Shaping a minibinder against a weevil transposase domain

The target is a Mos1 transposase helix-turn-helix domain-containing protein from the red palm weevil, Rhynchophorus ferrugineus. The site combines a helical surface, where leucines and aromatic rings mingle with lysines and arginines, and a loop near the end of the chain.

Target sequence: MDKIDKKEFRVLIKYCFLKRKNTFEAKTWLDAEFPDTATGKSTIKDWYAKFRYGEMSTEDTQKRLLTTKIFLKIHKMILNDRKLKLKEIADTLKISTERVHHIIHEYLGMRKWVPREPTFDQK

The starting binder, with 64 residues and three helices: SRVERVKRIYRRKLRELRRLMKRGDPRDFPRIEQLIFQMMDLVEYLVAQGHSELYDELMEVVDQ

A model of the two together, with the target as the first chain:
């Protein structure tokens, strides 16, 4: 009957995402419940990506990427000299020793939750 | 050989990472993070095998 506006449709896609429907299931449900609304599977996929990402704010995501870049630099320094002290790392990167410690601990925790390359981890 | 297989995997992931970093789409962050962690594991091995230049390539892509 009435066409669903873009804001209402986003809420319905969010509902599907929160109910753990995959994009095919979401399209099937939306087509059945709102047959007059033409929505491509790619649009649903785009919103699903945004919702996964929106569990982290845009600001938090940018901070996390920056933190990841800093950790990568720390990791390279340690690979080149395994006896480096936290103070030496901090001085080189021009950040506090407390910041270096925090980044290392945050990343050890995050690394446990990110899937590793199966072939390499199976040694 | 295992070294050559690992280098092929690393190069494939580096190409994907470069593409995603250049595109700059925030929606790609989970994949970017996953790639970086997987490549860190690979590069630790490859550096131990004498291929330290491969870490520099990863740093270049990330620092764009």
């Amino acid at each position: 009957m009435d066409k669903i506006d873009k804001k209402e449709f986003r809420v319905l896609i969010k509902y599907c995402f929160l109910k753990r429907k995959n994009t095919f299931e979401a399209k099937t449900w939306l087509d059945a419940e709102f047959p007059d609304t033409a929505t491509g599977k790619s649009t649903i996929k785009d919103w699903y990506a945004k919702f996964r990402y929106g569990e982290m704010s845009t600001e938090d995501t940018q901070k996390r990427l920056l933190t990841t870049k800093i950790f990568l630099k720390i990791h390279k320094m340690i690979l080149n000299d395994r006896k480096l002290k936290l103070k030496e790392i901090a001085d080189t990167l021009k950040i506090s020793t407390e910041r270096v410690h925090h980044i290392i601990h945050e990343y050890l925790g995050m690394r446990k939750w990110v899937p590793r390359e199966p072939t390499f981890d199976q040694k | 050989s295992r070294v050559e297989r690992v280098k092929r995997i690393y190069r494939r992931k580096l190409r994907e990472l470069r593409r995603l970093m250049k595109r700059g789409d925030p929606r790609d962050f989970p994949r970017i993070e996953q790639l970086i962690f997987q490549m860190m594991d690979l590069v630790e091995y490859l550096v131990a095998q004498g291929h330290s230049e491969l870490y520099d390539e990863l740093m270049e892509v990330v620092d764009q």

All structures and outcomes here are computed, with each swap's effect inferred from a predicted complex rather than measured. Swaps are always in the binder, and each trial is built on and compared with the best design so far.

The first trial, with tyrosine in place of Arg2, methionine in place of Glu33 and glutamate in place of Asp63, is worth a look because it greatly improves predicted binding. In helix 2, position 33 trades a salt bridge with the target's Arg64 for packing against Thr68 and Tyr107, which may suit a flexible, nonpolar side chain. Tyr2, in helix 1, hydrogen-bonds to the backbone of target Asp121, and the longer Glu63, in helix 3, reaches target Lys69. The credit cannot be divided, and all three carry forward.

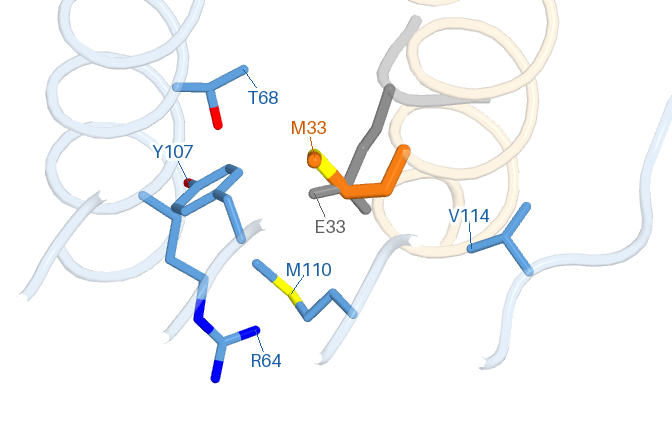
Methionine in place of Glu33 near target Arg64, Thr68 and Tyr107, with the old side chain gray, the new one orange and target residues blue. Throughout, dashed lines are the polar contacts of just the one model drawn; the description keeps to bonds found in a majority of the models.

If glutamate replaces Tyr55 and isoleucine replaces Val62, both in helix 3, the predicted verdict is a large impairment. Tyr55 had lain against the target's Leu72, His75, Lys76 and Leu79, hydrogen-bonding to His75 and the Leu72 backbone, while Val62 met Lys69 and Leu72. The variant cannot be placed reliably, so blaming the lost ring is only a guess.

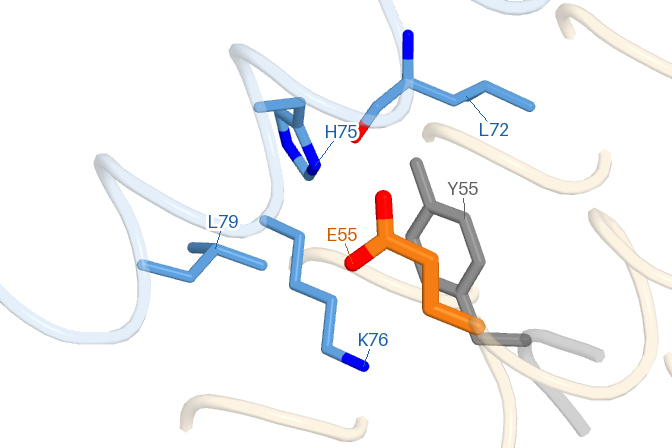
Glutamate in place of Tyr55, with target Leu72, His75, Lys76 and Leu79.

With asparagine in place of Gln38 and phenylalanine in place of Tyr45, the modelled grip loosens. Both sit in helix 2, facing the target's loop. The shorter amide shifts its backbone hydrogen bond from Pro115 to Glu117 and leaves Arg116, while Phe45 loses steady contact with Phe120. Either change could weaken the hold on the loop.

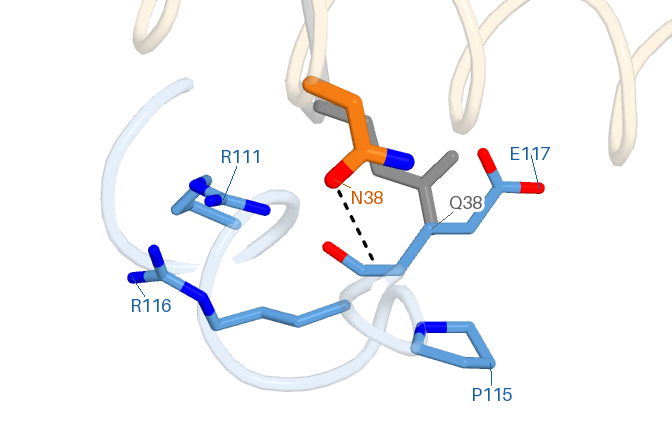
Asparagine in place of Gln38, with target Pro115, Arg116 and Glu117.

Relative to the best design so far, aspartate in place of Pro26 and isoleucine in place of Tyr45 make the predicted interaction much weaker. Position 26, at the start of helix 2, only grazes the target either way, and Ile45 still meets target Phe120. Binder Tyr2 and Gln38 lose some loop contacts, but the cause is unclear.

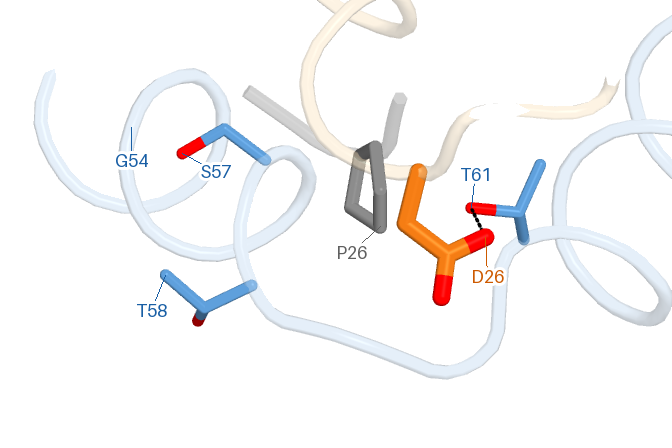
Aspartate in place of Pro26, with target Ser57, Thr58 and Thr61.

Leucine in place of Phe29 merits a look because it improves predicted binding. This helix 2 position keeps the target's Arg64 and Leu65 and adds Met56 and Thr61, while binder Met33 shifts from Thr68 to Arg64. Leucine probably fits this patch better than a flat ring does. The swap is kept.

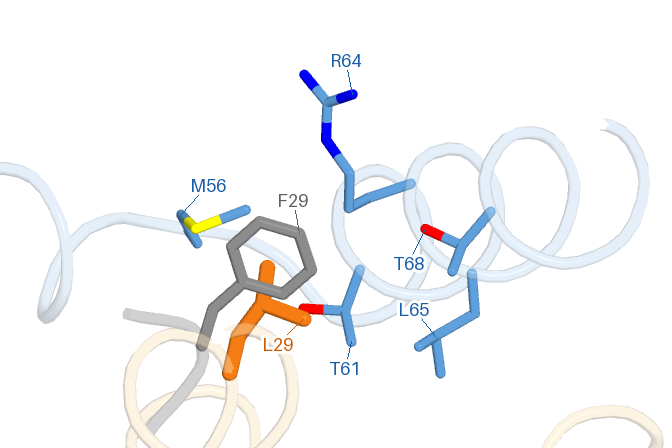
Leucine in place of Phe29, with target Met56, Thr61, Arg64 and Leu65.

If tyrosine goes in place of Pro26 and glycine in place of Leu42, the forecast is a large impairment. Tyr26 only skims the target, and Gly42 gives up most of the leucine's contact with target Phe120. Glycine also tends to destabilize helices, so it may cost helix 2 twice over.

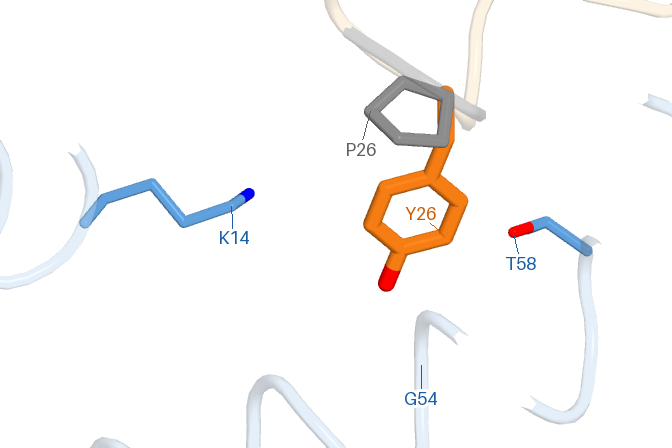
Tyrosine in place of Pro26 with target Lys14, Gly54 and Thr58, the old binder laid onto the new pose.

With phenylalanine in place of Val6, isoleucine in place of Leu29 and histidine in place of Tyr55, the predicted grip loosens sharply. Phe6, in helix 1, still meets the target's Phe120. Ile29 leaves Met56 and Arg64 and picks up Gln62, and His55 keeps the tyrosine's neighbors but not its hydrogen bond to the Leu72 backbone. No one swap can be singled out.

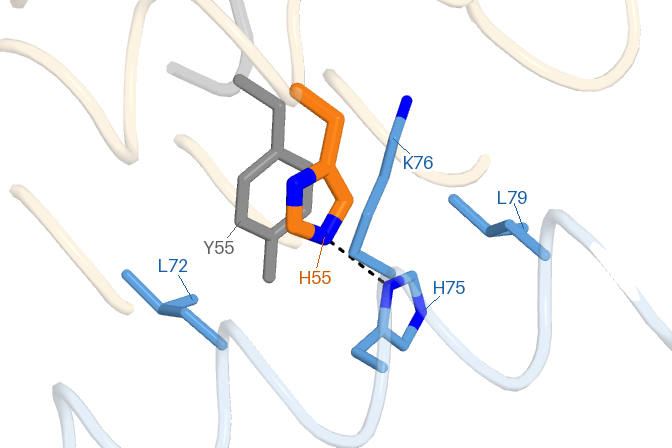
Histidine in place of Tyr55, with target Leu72, His75, Lys76 and Leu79.

Asparagine in place of Asp56 makes the computed interaction much weaker than in the best design so far. A salt bridge from helix 3 to the target's Lys76 becomes an ordinary hydrogen bond. The side chains are nearly the same shape, so the negative charge is probably what matters.

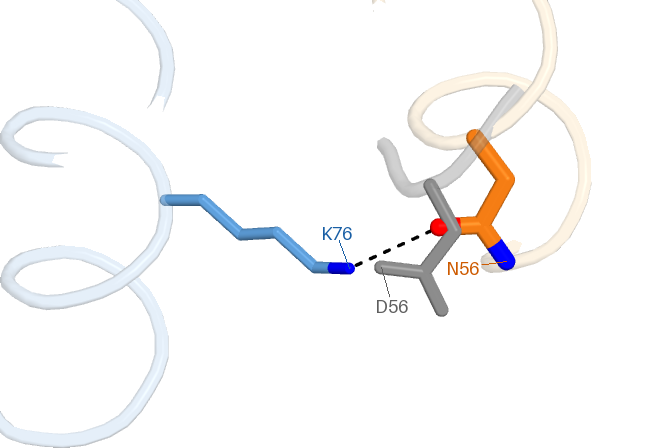
Asparagine in place of Asp56, with target Lys76.

Leucine in place of Met59 is worth a look because it greatly impairs predicted binding. This helix 3 position keeps the target's Leu72 and Lys76 but loses Lys73, and helix 1 loses packing against Glu117 and Leu65. With these neighbors, the shorter, branched side chain may seat the binder less well.

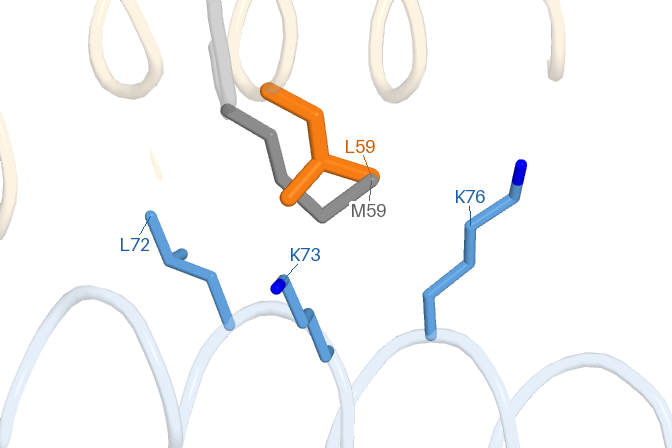
Leucine in place of Met59, with target Leu72, Lys73 and Lys76.

If proline replaces Arg5 and methionine replaces Leu42, the expected verdict is a large impairment. Met42 still rests against the target's Phe120, but Pro5 loses the arginine's hydrogen bond to the Thr119 backbone. Proline may also distort helix 1, whose Ile9 and Lys13 stop packing against target Glu117.

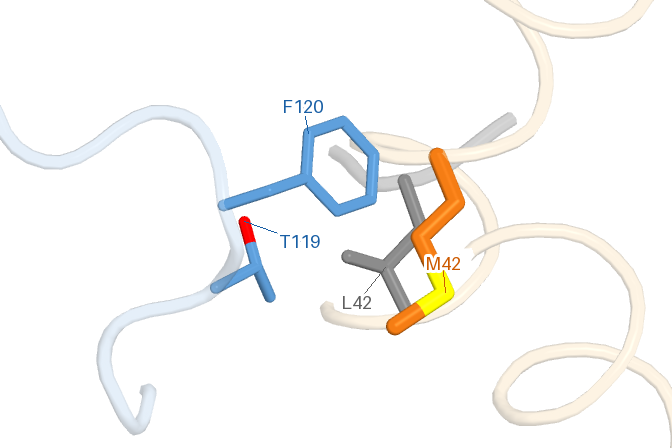
Methionine in place of Leu42, with target Thr119 and Phe120.

With histidine in place of Pro26 and leucine in place of Pro30, the modelled grip loosens greatly. His26 settles against the target's Thr61, and Leu30 adds Lys50 and Val114 to the proline's contact with Tyr53. Farther along helix 2, however, Met33 loses target Arg64 and Tyr107, and Ile36 loses Leu72. The new contacts may come at the expense of more useful ones.

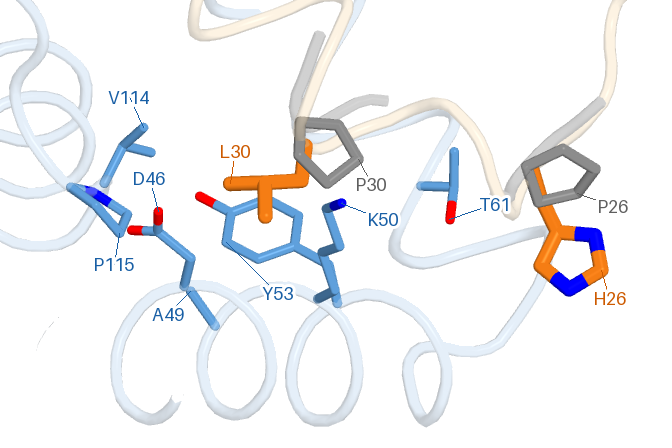
Histidine in place of Pro26 and leucine in place of Pro30, with target residues including Lys50, Tyr53, Thr61 and Val114.

Against the best design so far, lysine in place of Ser52 makes the predicted interaction much weaker. Neither side chain at this helix 3 position holds a lasting contact with the target, so the contacts offer no explanation.

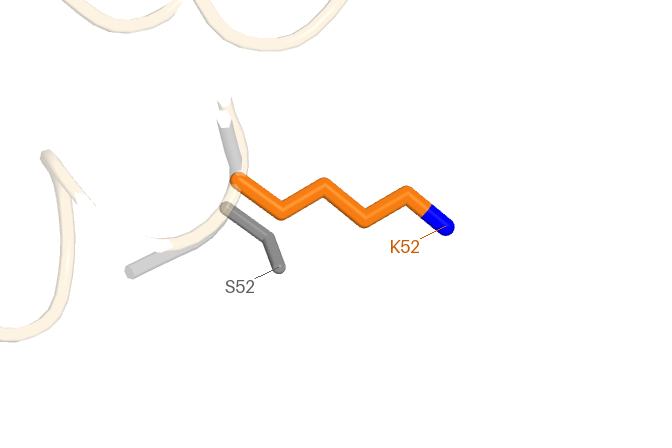
Lysine in place of Ser52, with no target residue near enough to draw.

Lysine in place of Glu60 deserves a look because it greatly impairs predicted binding. This helix 3 position also stays clear of the target, though binder Ile36 loses target Leu72 and Met40 loses Arg111. Added positive charge may be unwelcome near so many target lysines and arginines, but that is conjecture.

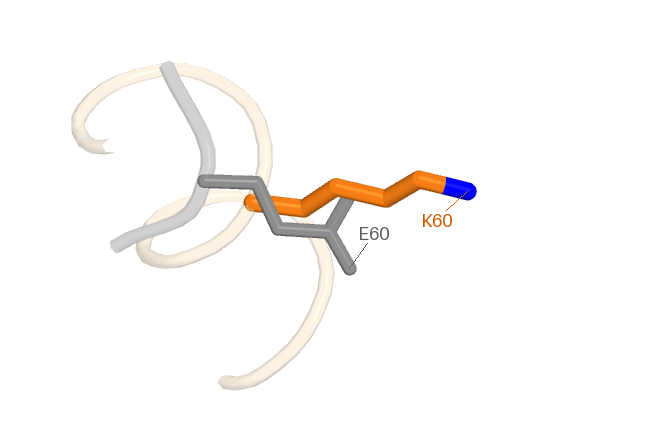
Lysine in place of Glu60, with no target residue near enough to draw.

If isoleucine goes in place of Arg12, tyrosine in place of Ile36 and leucine in place of Tyr55, the predicted verdict is a large impairment. Arg12, in helix 1, had only brushed the target's Glu117, whereas Ile36 lay against Thr68 and Leu72. Tyr36 might crowd that spot, and Leu55 lacks the tyrosine's hydrogen-bonding hydroxyl, but no dependable complex emerges to check either idea.

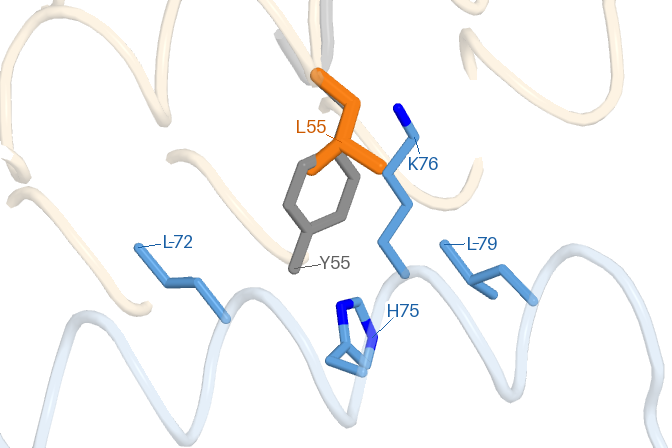
Leucine in place of Tyr55 with target Leu72, His75, Lys76 and Leu79, the variant laid onto the earlier design's pose.

With leucine in place of Met59 and methionine in place of Val62, the predicted grip tightens. Leu59 now meets only the target's Leu72. Met62 leaves Leu72, keeps Lys69 and reaches Thr68, and binder Glu63 gains a salt bridge with Lys69. Leu59 alone fared far worse, so Met62 makes the difference here, perhaps by reseating the end of helix 3. Met62 is untested alone, and both carry forward.

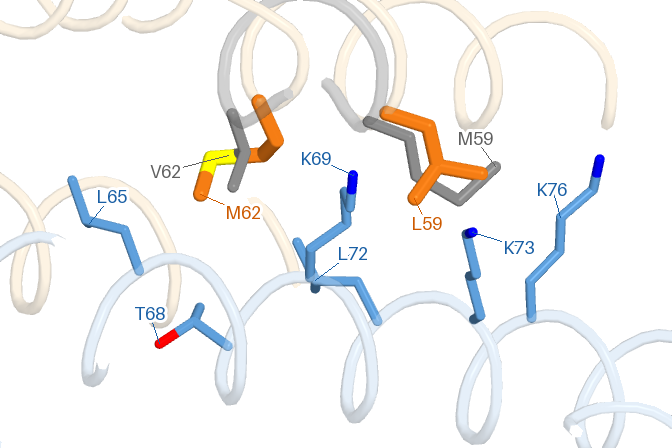
Methionine in place of Val62 and leucine in place of Met59, with target Thr68, Lys69, Leu72 and Lys73.

Relative to the best design so far, alanine in place of Lys13, arginine in place of Gln38 and isoleucine in place of Tyr45 make the computed interaction much weaker. All three retreat from the target's loop. The salt bridge from position 13 to Glu117 goes, as do the hydrogen bond from 38 to the Pro115 backbone and the contact between 45 and Phe120. Their separate costs are unknown.

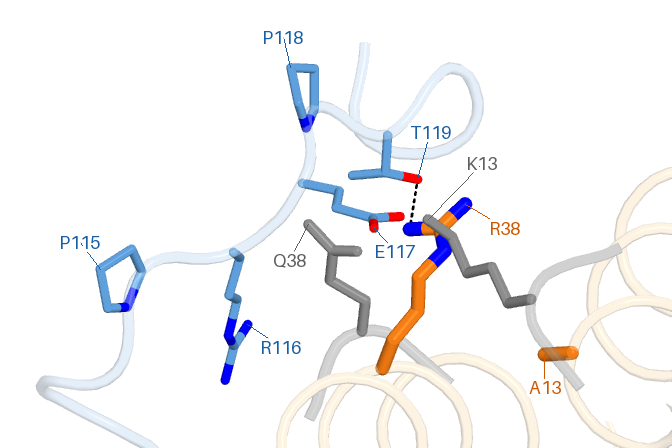
Arginine in place of Gln38 and alanine in place of Lys13, with the target loop from Pro115 to Thr119.

Tyrosine in place of Glu44 is worth a look because it greatly impairs predicted binding. From helix 2, the glutamate had formed a salt bridge with the target's Arg111 and a hydrogen bond with His75. The tyrosine keeps only the contact with Leu79, and binder Lys13 also loses target Glu117. This spot appears to need an acid.

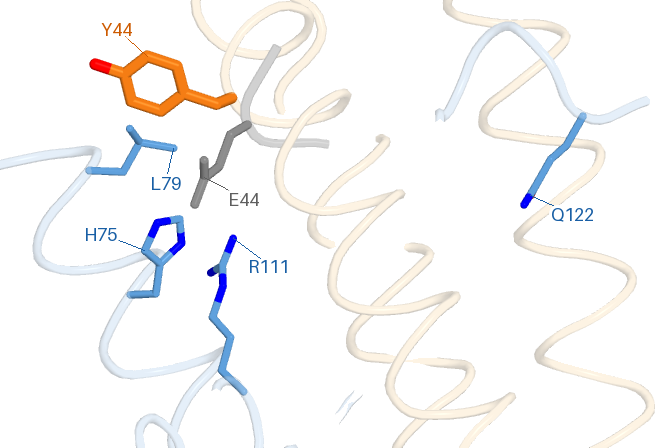
Tyrosine in place of Glu44, with target His75, Leu79 and Arg111.

The best design overall carries Tyr2, Leu29, Met33, Leu59, Met62 and Glu63. Its modelled interface is confident, and it is predicted to bind far better than the start.

Final sequence: SYVERVKRIYRRKLRELRRLMKRGDPRDLPRIMQLIFQMMDLVEYLVAQGHSELYDELLEVMEQ

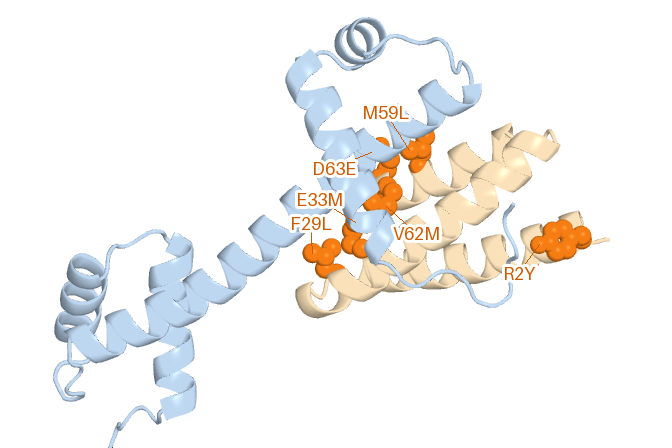
The final complex, with the target pale blue, the binder pale orange and side chains that differ from the start as orange spheres.

Against this target, the predictions favor nonpolar packing flanked by acids. Binder Leu29, Met33, Ile36, Phe37 and Met40 cover the target's helical surface around Leu65, Thr68, Leu72 and Tyr107, with leucine preferred to phenylalanine at 29. Leu59 is favored only alongside Met62. Binder Asp41 and Glu44 pair with target Arg111, Asp56 with Lys76 and Glu63 with Lys69, and single swaps support the acids at 44 and 56.

The models also favor keeping binder Tyr55 against the target's helix, and Lys13, Gln38, Leu42 and Tyr45 against its loop, though these were changed only in combination. They argue against removing the acids at 44 and 56, against lysine at 52 or 60 and, less certainly, against replacing Pro26 or putting proline at 5 or glycine at 42.